The binder covers a patch of strands and loops on the PH domain of Pleckstrin homology domain-containing protein 1 from Arabidopsis thaliana. The strands present a group of arginines alongside a tryptophan, a threonine and several aliphatic side chains, while an adjoining loop displays an aspartate, a tyrosine and an isoleucine in a row.

The target sequence is: NPERSGWLTKQGDYIKTWRRRWFVLKRGKLLWFKDQAAAGIRGSTPRGVISVGDCLTVKGAEDVVNKPFAFELSSGSYTMFFIADNEKEKEEWINSIGRSIV

The starting design is a helical minibinder of 81 residues: DVDETNFPPAVEARLRRVAARRARRAVKRYGAERARRLADARHRRFRRYPNPRDDDDDRRIYLRVLRLMMEMIDRGEAGAQ

Folding the sequences together gives this model.
């Protein structure tokens, strides 16, 4: 049972395009899928996964990427950028991910 | 095996614009021959050794951009004005 799931728009790791993905936060991992249906398939491979325990910070990033409701998740080796659908979703994602880091 | 060539036309057009900008920058910095070699080496590395953290679409897009850069450099399009 995930701690949080829902749509976020994620910046690409190499080419800085923005793609919408279904994200699932559970058991110290943040996973993402093409859509909710893909996440519901048992044994399906997510499009990506990270261990939240390897991350150092999660915080707002609206002025960094010039997008409303943007936030970032940083580790010692990478930073990922996300856009939530509204301020409430942004704050809830930041809080949920922040609790998993601690 | 990753499919580097099956993109919607609007996405392909955007990737071509990105590739052109990156190729011009690389040629300006390194010269055409070295820029071409660097793009090729990076393409081979990321095709052969995917990072498990990478989004599959991010990897596809990056590989496509690198291929397009190599093609543009080969045609002399990245050094042109």
């Amino acid at each position: 049972n995930p701690e949080r799931s829902g749509w976020l728009t994620k910046q690409g790791d190499y080419i800085k395009t923005w793609r919408r993905r279904w994200f699932v936060l559970k058991r110290g991992k943040l996973l993402w899928f093409k859509d909710q249906a893909a996440a519901g398939i048992r044994g399906s491979t997510p499009r990506g996964v990270i261990s939240v325990g390897d991350c150092l910070t999660v915080k707002g990033a609206e002025d960094v990427v010039n997008k409303p409701f943007a936030f970032e998740l940083s580790s010692g080796s990478y930073t990922m950028f996300f856009i939530a659908d509204n301020e409430k979703e942004k704050e809830e994602w930041i809080n949920s991910i922040g609790r998993s880091i601690v | 095996d990753v499919d580097e060539t099956n993109f919607p036309p609007a996405v392909e057009a955007r990737l071509r614009r990105v590739a052109a900008r990156r190729a011009r920058r690389a040629v300006k910095r390194y010269g055409a021959e070295r820029a071409r070699r660097l793009a090729d080496a990076r393409h081979r590395r990321f095709r052969r050794y995917p990072n498990p953290r990478d989004d599959d679409d991010d990897r596809r897009i990056y590989l496509r951009v690198l291929r397009l850069m190599m093609e543009m450099i080969d045609r002399g399009e990245a050094g042109a004005q």

All structures and binding effects described here are computed predictions, and none has been measured. Each candidate makes one replacement in the reference, meaning the best design at that point, and is compared with it.

V18W, in the binder's first helix, is predicted to bind worse than the starting design. Val18 rests against Ile15 of the target loop, making a compact hydrophobic contact. With tryptophan the complex cannot be modelled reliably, so its new contacts are unknown. The indole may be too large for a space that suits valine, and Val18 stays.

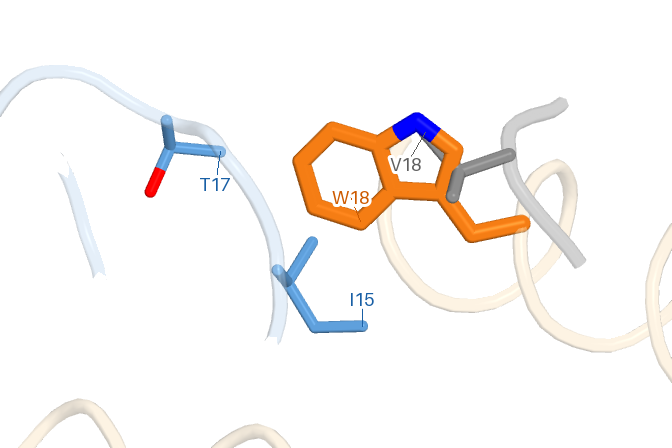
V18W is shown beside target Ile15 and Thr17, with the old side chain in gray, the new one in orange and target residues in blue. In every panel, a dashed line is a polar contact in that particular model; only those that persist from model to model count as bonds in the text.

D55M, in the loop leading into the binder's third helix, comes out behind in the prediction. Asp55 forms a salt bridge with target Arg21 and lies against target Trp32, with which it also shares a hydrogen bond. Methionine could offer nonpolar contact to the tryptophan, but it cannot pair with the arginine's charge. The candidate has no well-defined binding arrangement, plausibly because those polar interactions are missing.

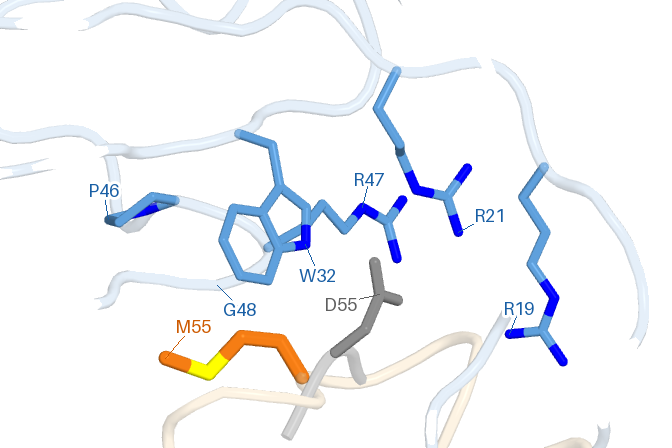
D55M is shown with target Arg19, Arg21, Trp32 and Arg47.

R53M, in the same binder loop, gives a predicted loss. Arg53 lies along target Ile50 and Tyr78, a reminder that arginine's long side chain can provide packing as well as charge. Methionine might seem suited to such neighbours, yet the binder's placement becomes uncertain. The original contacts do not readily explain the loss, and arginine is retained.

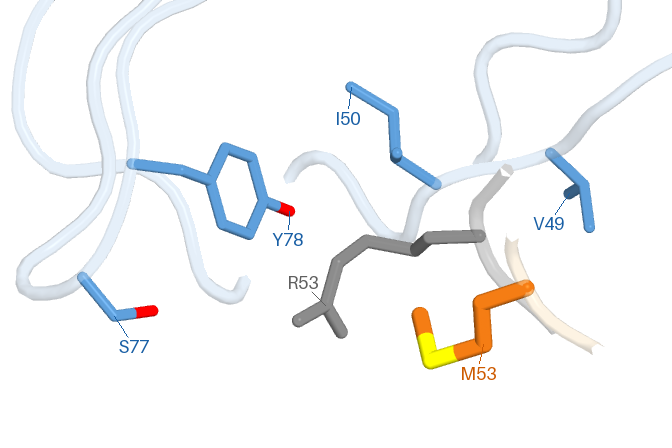
R53M is shown near target Val49, Ile50, Ser77 and Tyr78.

With D58H, in the third helix, the modelled interface deteriorates. Binder Asp58 forms salt bridges with target Lys10 and Arg19, sits against Gly12 and hydrogen bonds to the backbone of Asp13. It also lies close to that aspartate's negative charge. Histidine would remove this repulsion, but no dependable complex emerges. A small carboxylate probably gains more from its partners here than it loses to the nearby like charge.

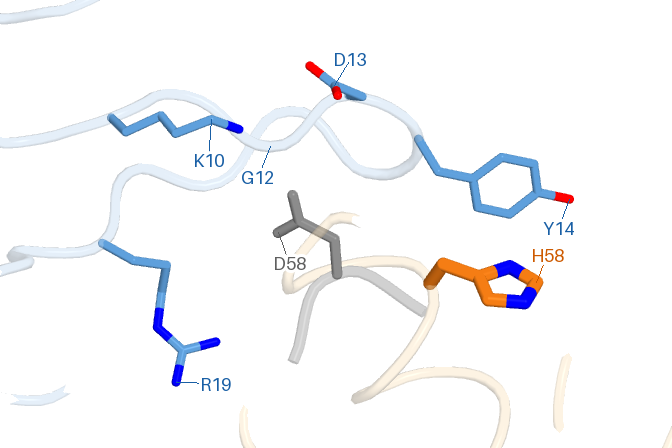
D58H is shown among target Lys10, Gly12, Asp13, Tyr14 and Arg19.

D57N, one position earlier in that helix, is predicted to bind worse. Asp57 pairs with target Arg21 and Arg47 through salt bridges. Asparagine has nearly the same size and can still form hydrogen bonds, but it is neutral. Although the candidate's contacts cannot be assigned with confidence, so conservative a replacement points to the charge as the useful feature. The starting design remains the reference.

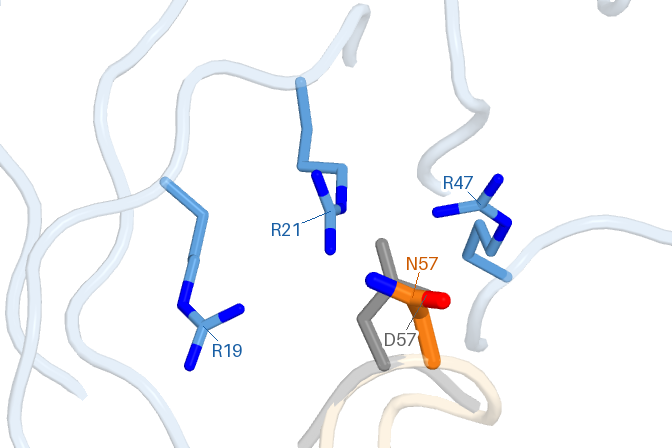
D57N is shown with target Arg19, Arg21 and Arg47.

I61E, further along the third helix, comes out ahead in the prediction. Ile61 makes only packing contacts, with target Ile15 and Arg19. Glutamate keeps the contact with Ile15, forms a salt bridge with Arg19 and adds a hydrogen bond to target Thr17. It appears to suit this mixed site because its methylene groups can lie against a hydrophobic neighbour while its carboxylate reaches polar ones.

Elsewhere, binder Arg14 gains a hydrogen bond to target Thr17 and binder Asp57 comes into contact with target Arg19, while binder Asp58 loses its salt bridge to target Lys10. I61E is carried forward, and this candidate becomes the reference.

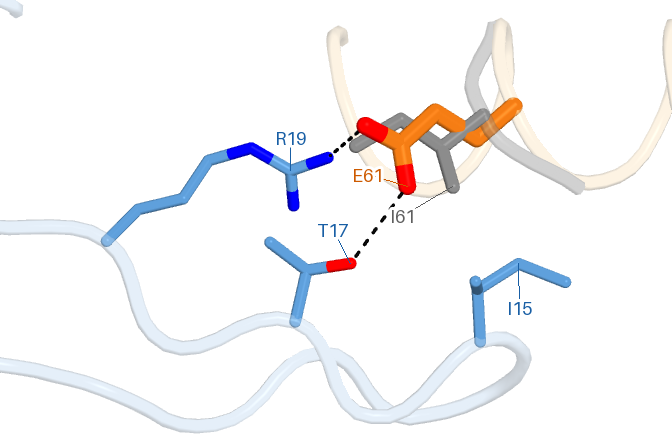
I61E is shown beside target Ile15, Thr17 and Arg19.

D55N, back in the binder loop, produces a large predicted loss against the new reference. Asp55 still has its salt bridge to target Arg21 and its hydrogen bond to target Trp32, whereas the asparagine candidate cannot be placed reliably. Since an amide preserves the approximate shape and some hydrogen bonding, the likeliest cause is the missing negative charge, which would also account for the methionine result.

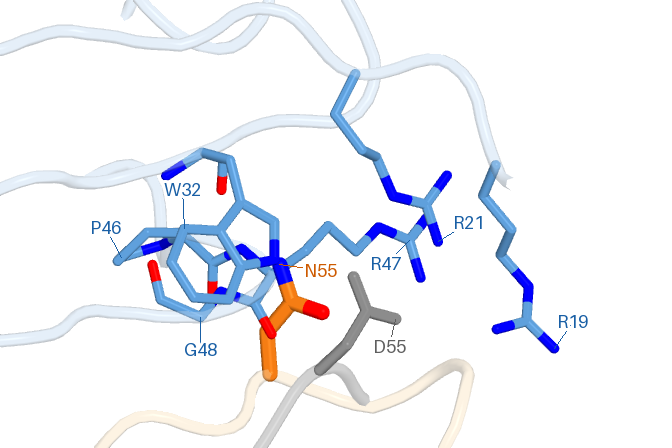
D55N is overlaid on the reference pose, near target Arg19, Arg21, Trp32 and Arg47.

R53H leaves predicted binding about the same. In this reference, binder Arg53 touches target Ile50 and Tyr78 and also forms a salt bridge with target Asp13. Histidine gives up Asp13 and Tyr78 and settles against target Val49 and Ile50, while binder Arg14 gains packing against target Thr17. The salt bridge thus looks dispensable when other contacts are available. Why histidine is tolerated where methionine is not remains unclear, especially as the two are made in different references. Arg53 stays.

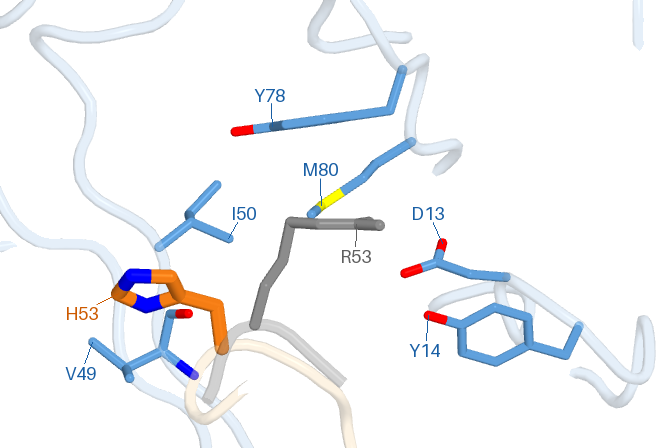
R53H is shown with target Asp13, Tyr14, Val49, Ile50, Tyr78 and Met80.

D55L is predicted to bind far worse. Leucine branches at the same point as aspartate, but it can reproduce neither the salt bridge to target Arg21 nor the hydrogen bond to target Trp32, and the modelling yields no trustworthy complex. A flexible nonpolar side chain, a neutral amide and a branched hydrocarbon all fall behind here, which suggests that position 55 needs its carboxylate.

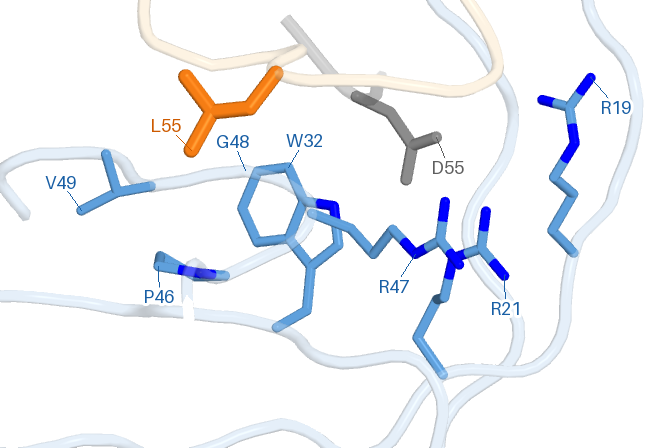
D55L is overlaid on the reference pose, near target Arg19, Arg21, Trp32, Arg47 and Val49.

P52I, in the binder loop, comes out roughly level in the prediction. Pro52 meets target Val49 through a hydrogen bond between the two backbones. Isoleucine only grazes Val49, and that bond is no longer seen. Either the bond contributes little or something not evident in the contacts compensates for it. The replacement is not carried forward.

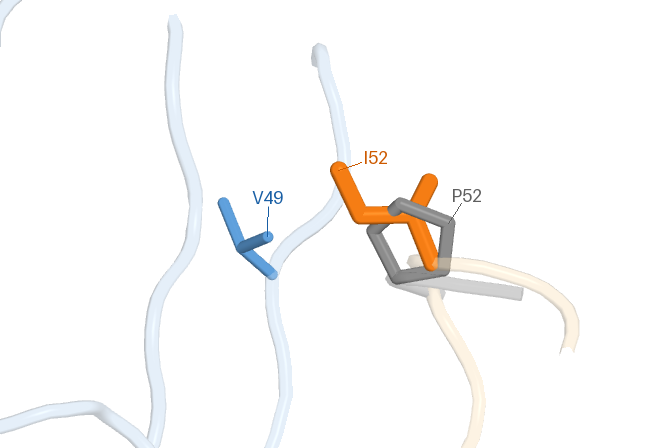
P52I is shown next to target Val49.

With E61F, the modelled interface deteriorates sharply. Binder Glu61 combines contact with target Ile15, a hydrogen bond to Thr17 and a salt bridge to Arg19. Phenylalanine could in principle cover the isoleucine or stack with the arginine, but the candidate finds no convincing position on the target. Together with the comparison against Ile61, this suggests that polar partners matter more here than added hydrophobic surface, although the ring's bulk may also contribute.

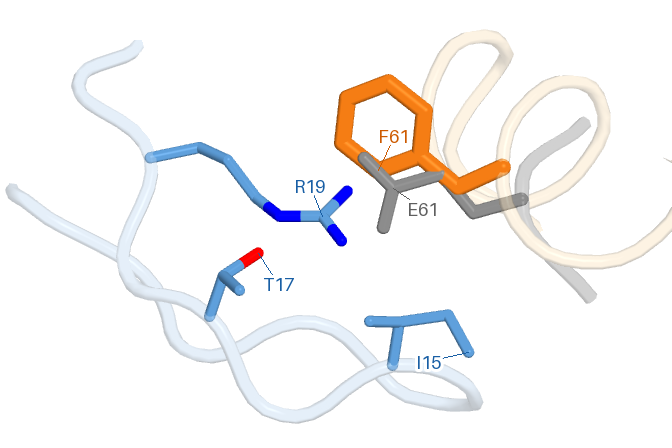
E61F is shown beside target Ile15, Thr17 and Arg19.

P52Y makes no appreciable difference to predicted binding. Like isoleucine, tyrosine exchanges the backbone hydrogen bond with target Val49 for a marginal contact with that residue. Similar results for cyclic, branched and aromatic side chains imply that the side chain at binder position 52 has little to do at the interface. The reference keeps proline.

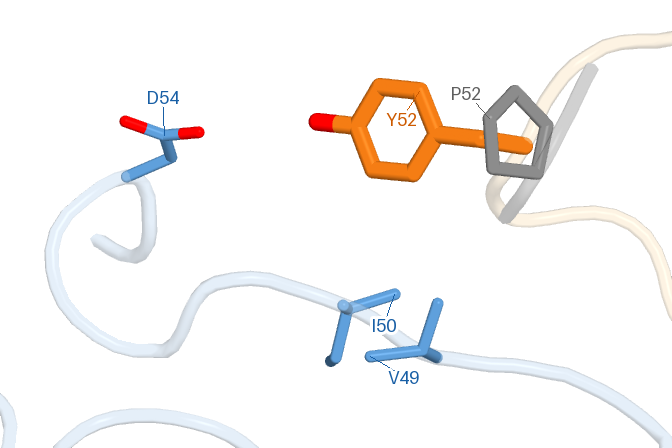
P52Y is shown with the target's Val49, Ile50 and Asp54.

D58M comes out far behind in the prediction. In the current reference, binder Asp58 nestles against target Gly12 and Tyr14 and hydrogen bonds to the backbone of Asp13, Tyr14 and Ile15. A short carboxylate is well suited to gathering the backbone NH groups of a loop. Methionine is longer and a poor acceptor, and its complex is too uncertain to interpret. Loss of this close polar fit would explain the histidine result as well.

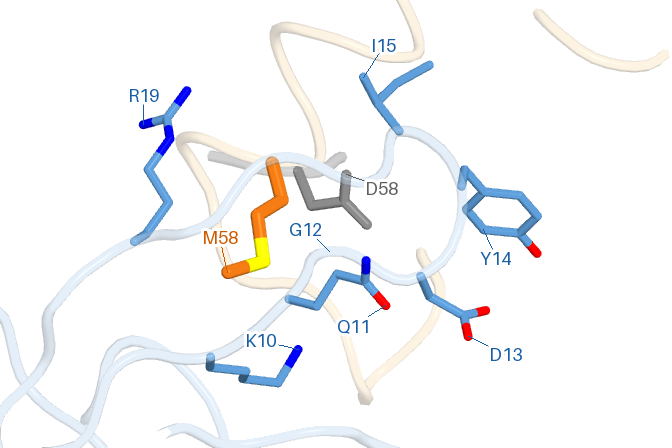
D58M is shown with the target stretch from Lys10 to Ile15 and with target Arg19.

D54L, in the binder loop, brings a predicted loss. Binder Asp54 both touches and hydrogen bonds to target Tyr14, while sitting near the like charge of target Asp13. Leucine makes contact with both residues and removes the repulsion, but it loses the hydrogen bond. That bond seems to be worth more than the relief of charge, so aspartate stays.

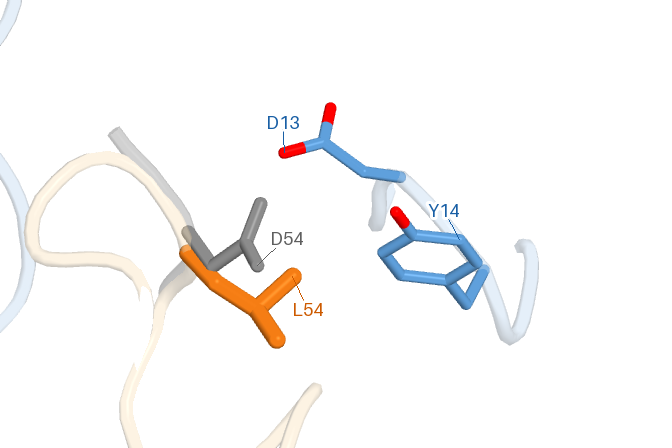
D54L is shown beside target Asp13 and Tyr14.

D56P, at the start of the third helix, is predicted to bind better. The backbone of binder Asp56 hydrogen bonds to the backbone of target Arg47, whereas proline rests against that arginine. Proline often fits well in the first turn of a helix, and its restricted backbone may help hold the flanking Asp55 and Asp57 toward their partners. That explanation is an inference, since the contact change alone does not clearly account for the gain. D56P joins I61E in the reference.

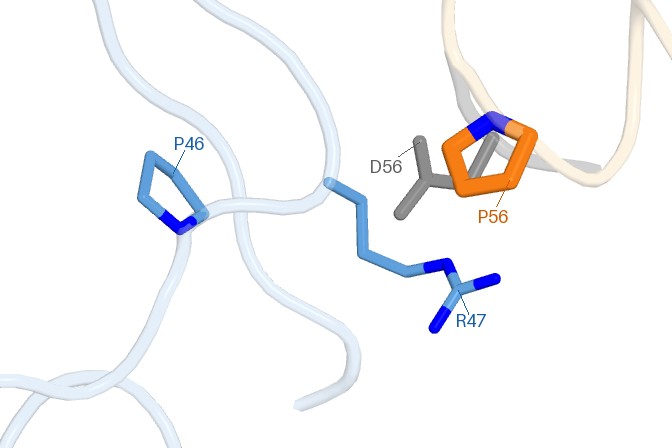
D56P is shown near target Pro46 and Arg47.

With F46V, in the second helix, the modelled interface improves. Binder Phe46 leans on target Tyr14, while the smaller valine makes no persistent contact with the target. The additions appear elsewhere: binder Asp58 picks up contact with Tyr14 and a hydrogen bond to the backbone of target Ile15, and binder Pro52 forms its backbone hydrogen bond with target Val49. These interactions also occur in an earlier reference, so they evidently come and go. Removing the ring may let the target loop seat more closely against Asp58. The replacement is kept.

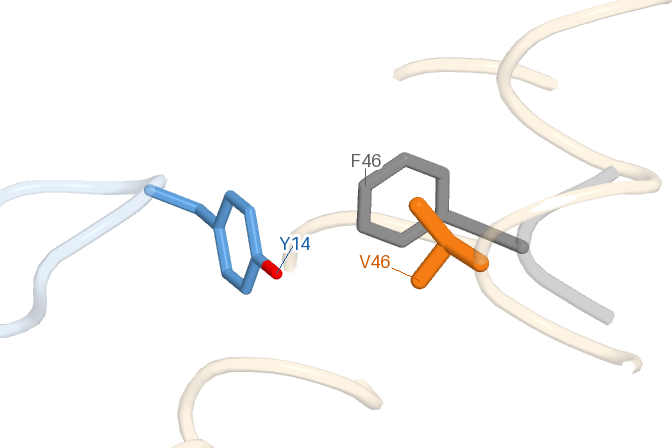
F46V is shown next to target Tyr14.

The best design overall carries F46V/D56P/I61E. It is predicted to bind far better than the starting design, and its interface is modelled with confidence.

Its sequence is: DVDETNFPPAVEARLRRVAARRARRAVKRYGAERARRLADARHRRVRRYPNPRDDPDDRREYLRVLRLMMEMIDRGEAGAQ

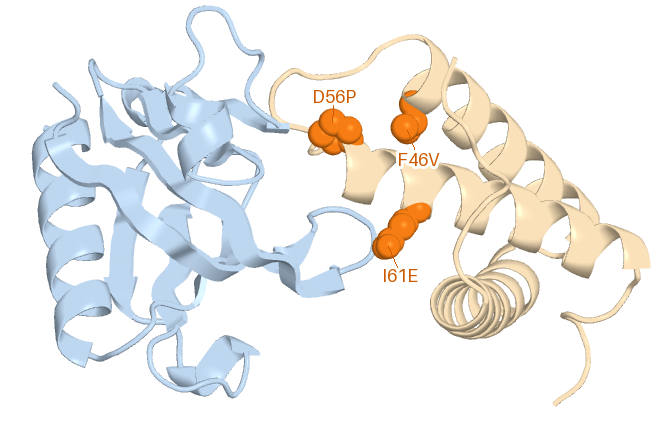
The whole complex is shown with the target in pale blue, the binder in pale orange and the side chains of F46V/D56P/I61E as orange spheres.

Against this target, the predictions favor precisely placed carboxylates on the binder's third helix and the loop before it. Asp55 and Asp57 pair with target Arg21 and Arg47, and Asp55 also hydrogen bonds to Trp32. Binder Asp58 engages the target backbone from Asp13 to Ile15, Asp54 hydrogen bonds to target Tyr14, and Glu61 links target Thr17 and Arg19. Every tested replacement that removes one of these carboxylates is a predicted loss, even when it preserves shape or relieves a nearby like charge.

Around this acidic core, the favored design covers target Tyr14 and Ile15 with binder Tyr62, and Ile15 also with Val65. Binder Arg14 and Arg22 supply hydrogen bonds to target Thr17 and the Tyr14 backbone, respectively, although none of these four positions is tested by replacement. Position 53 accepts arginine or histidine against target Ile50, and position 52 tolerates varied side chains without benefit. The predictions prefer proline at 56 and valine over phenylalanine at 46. They argue against tryptophan at 18, methionine at 53 and, above all, trading the core's acidic side chains for neutral or hydrophobic ones.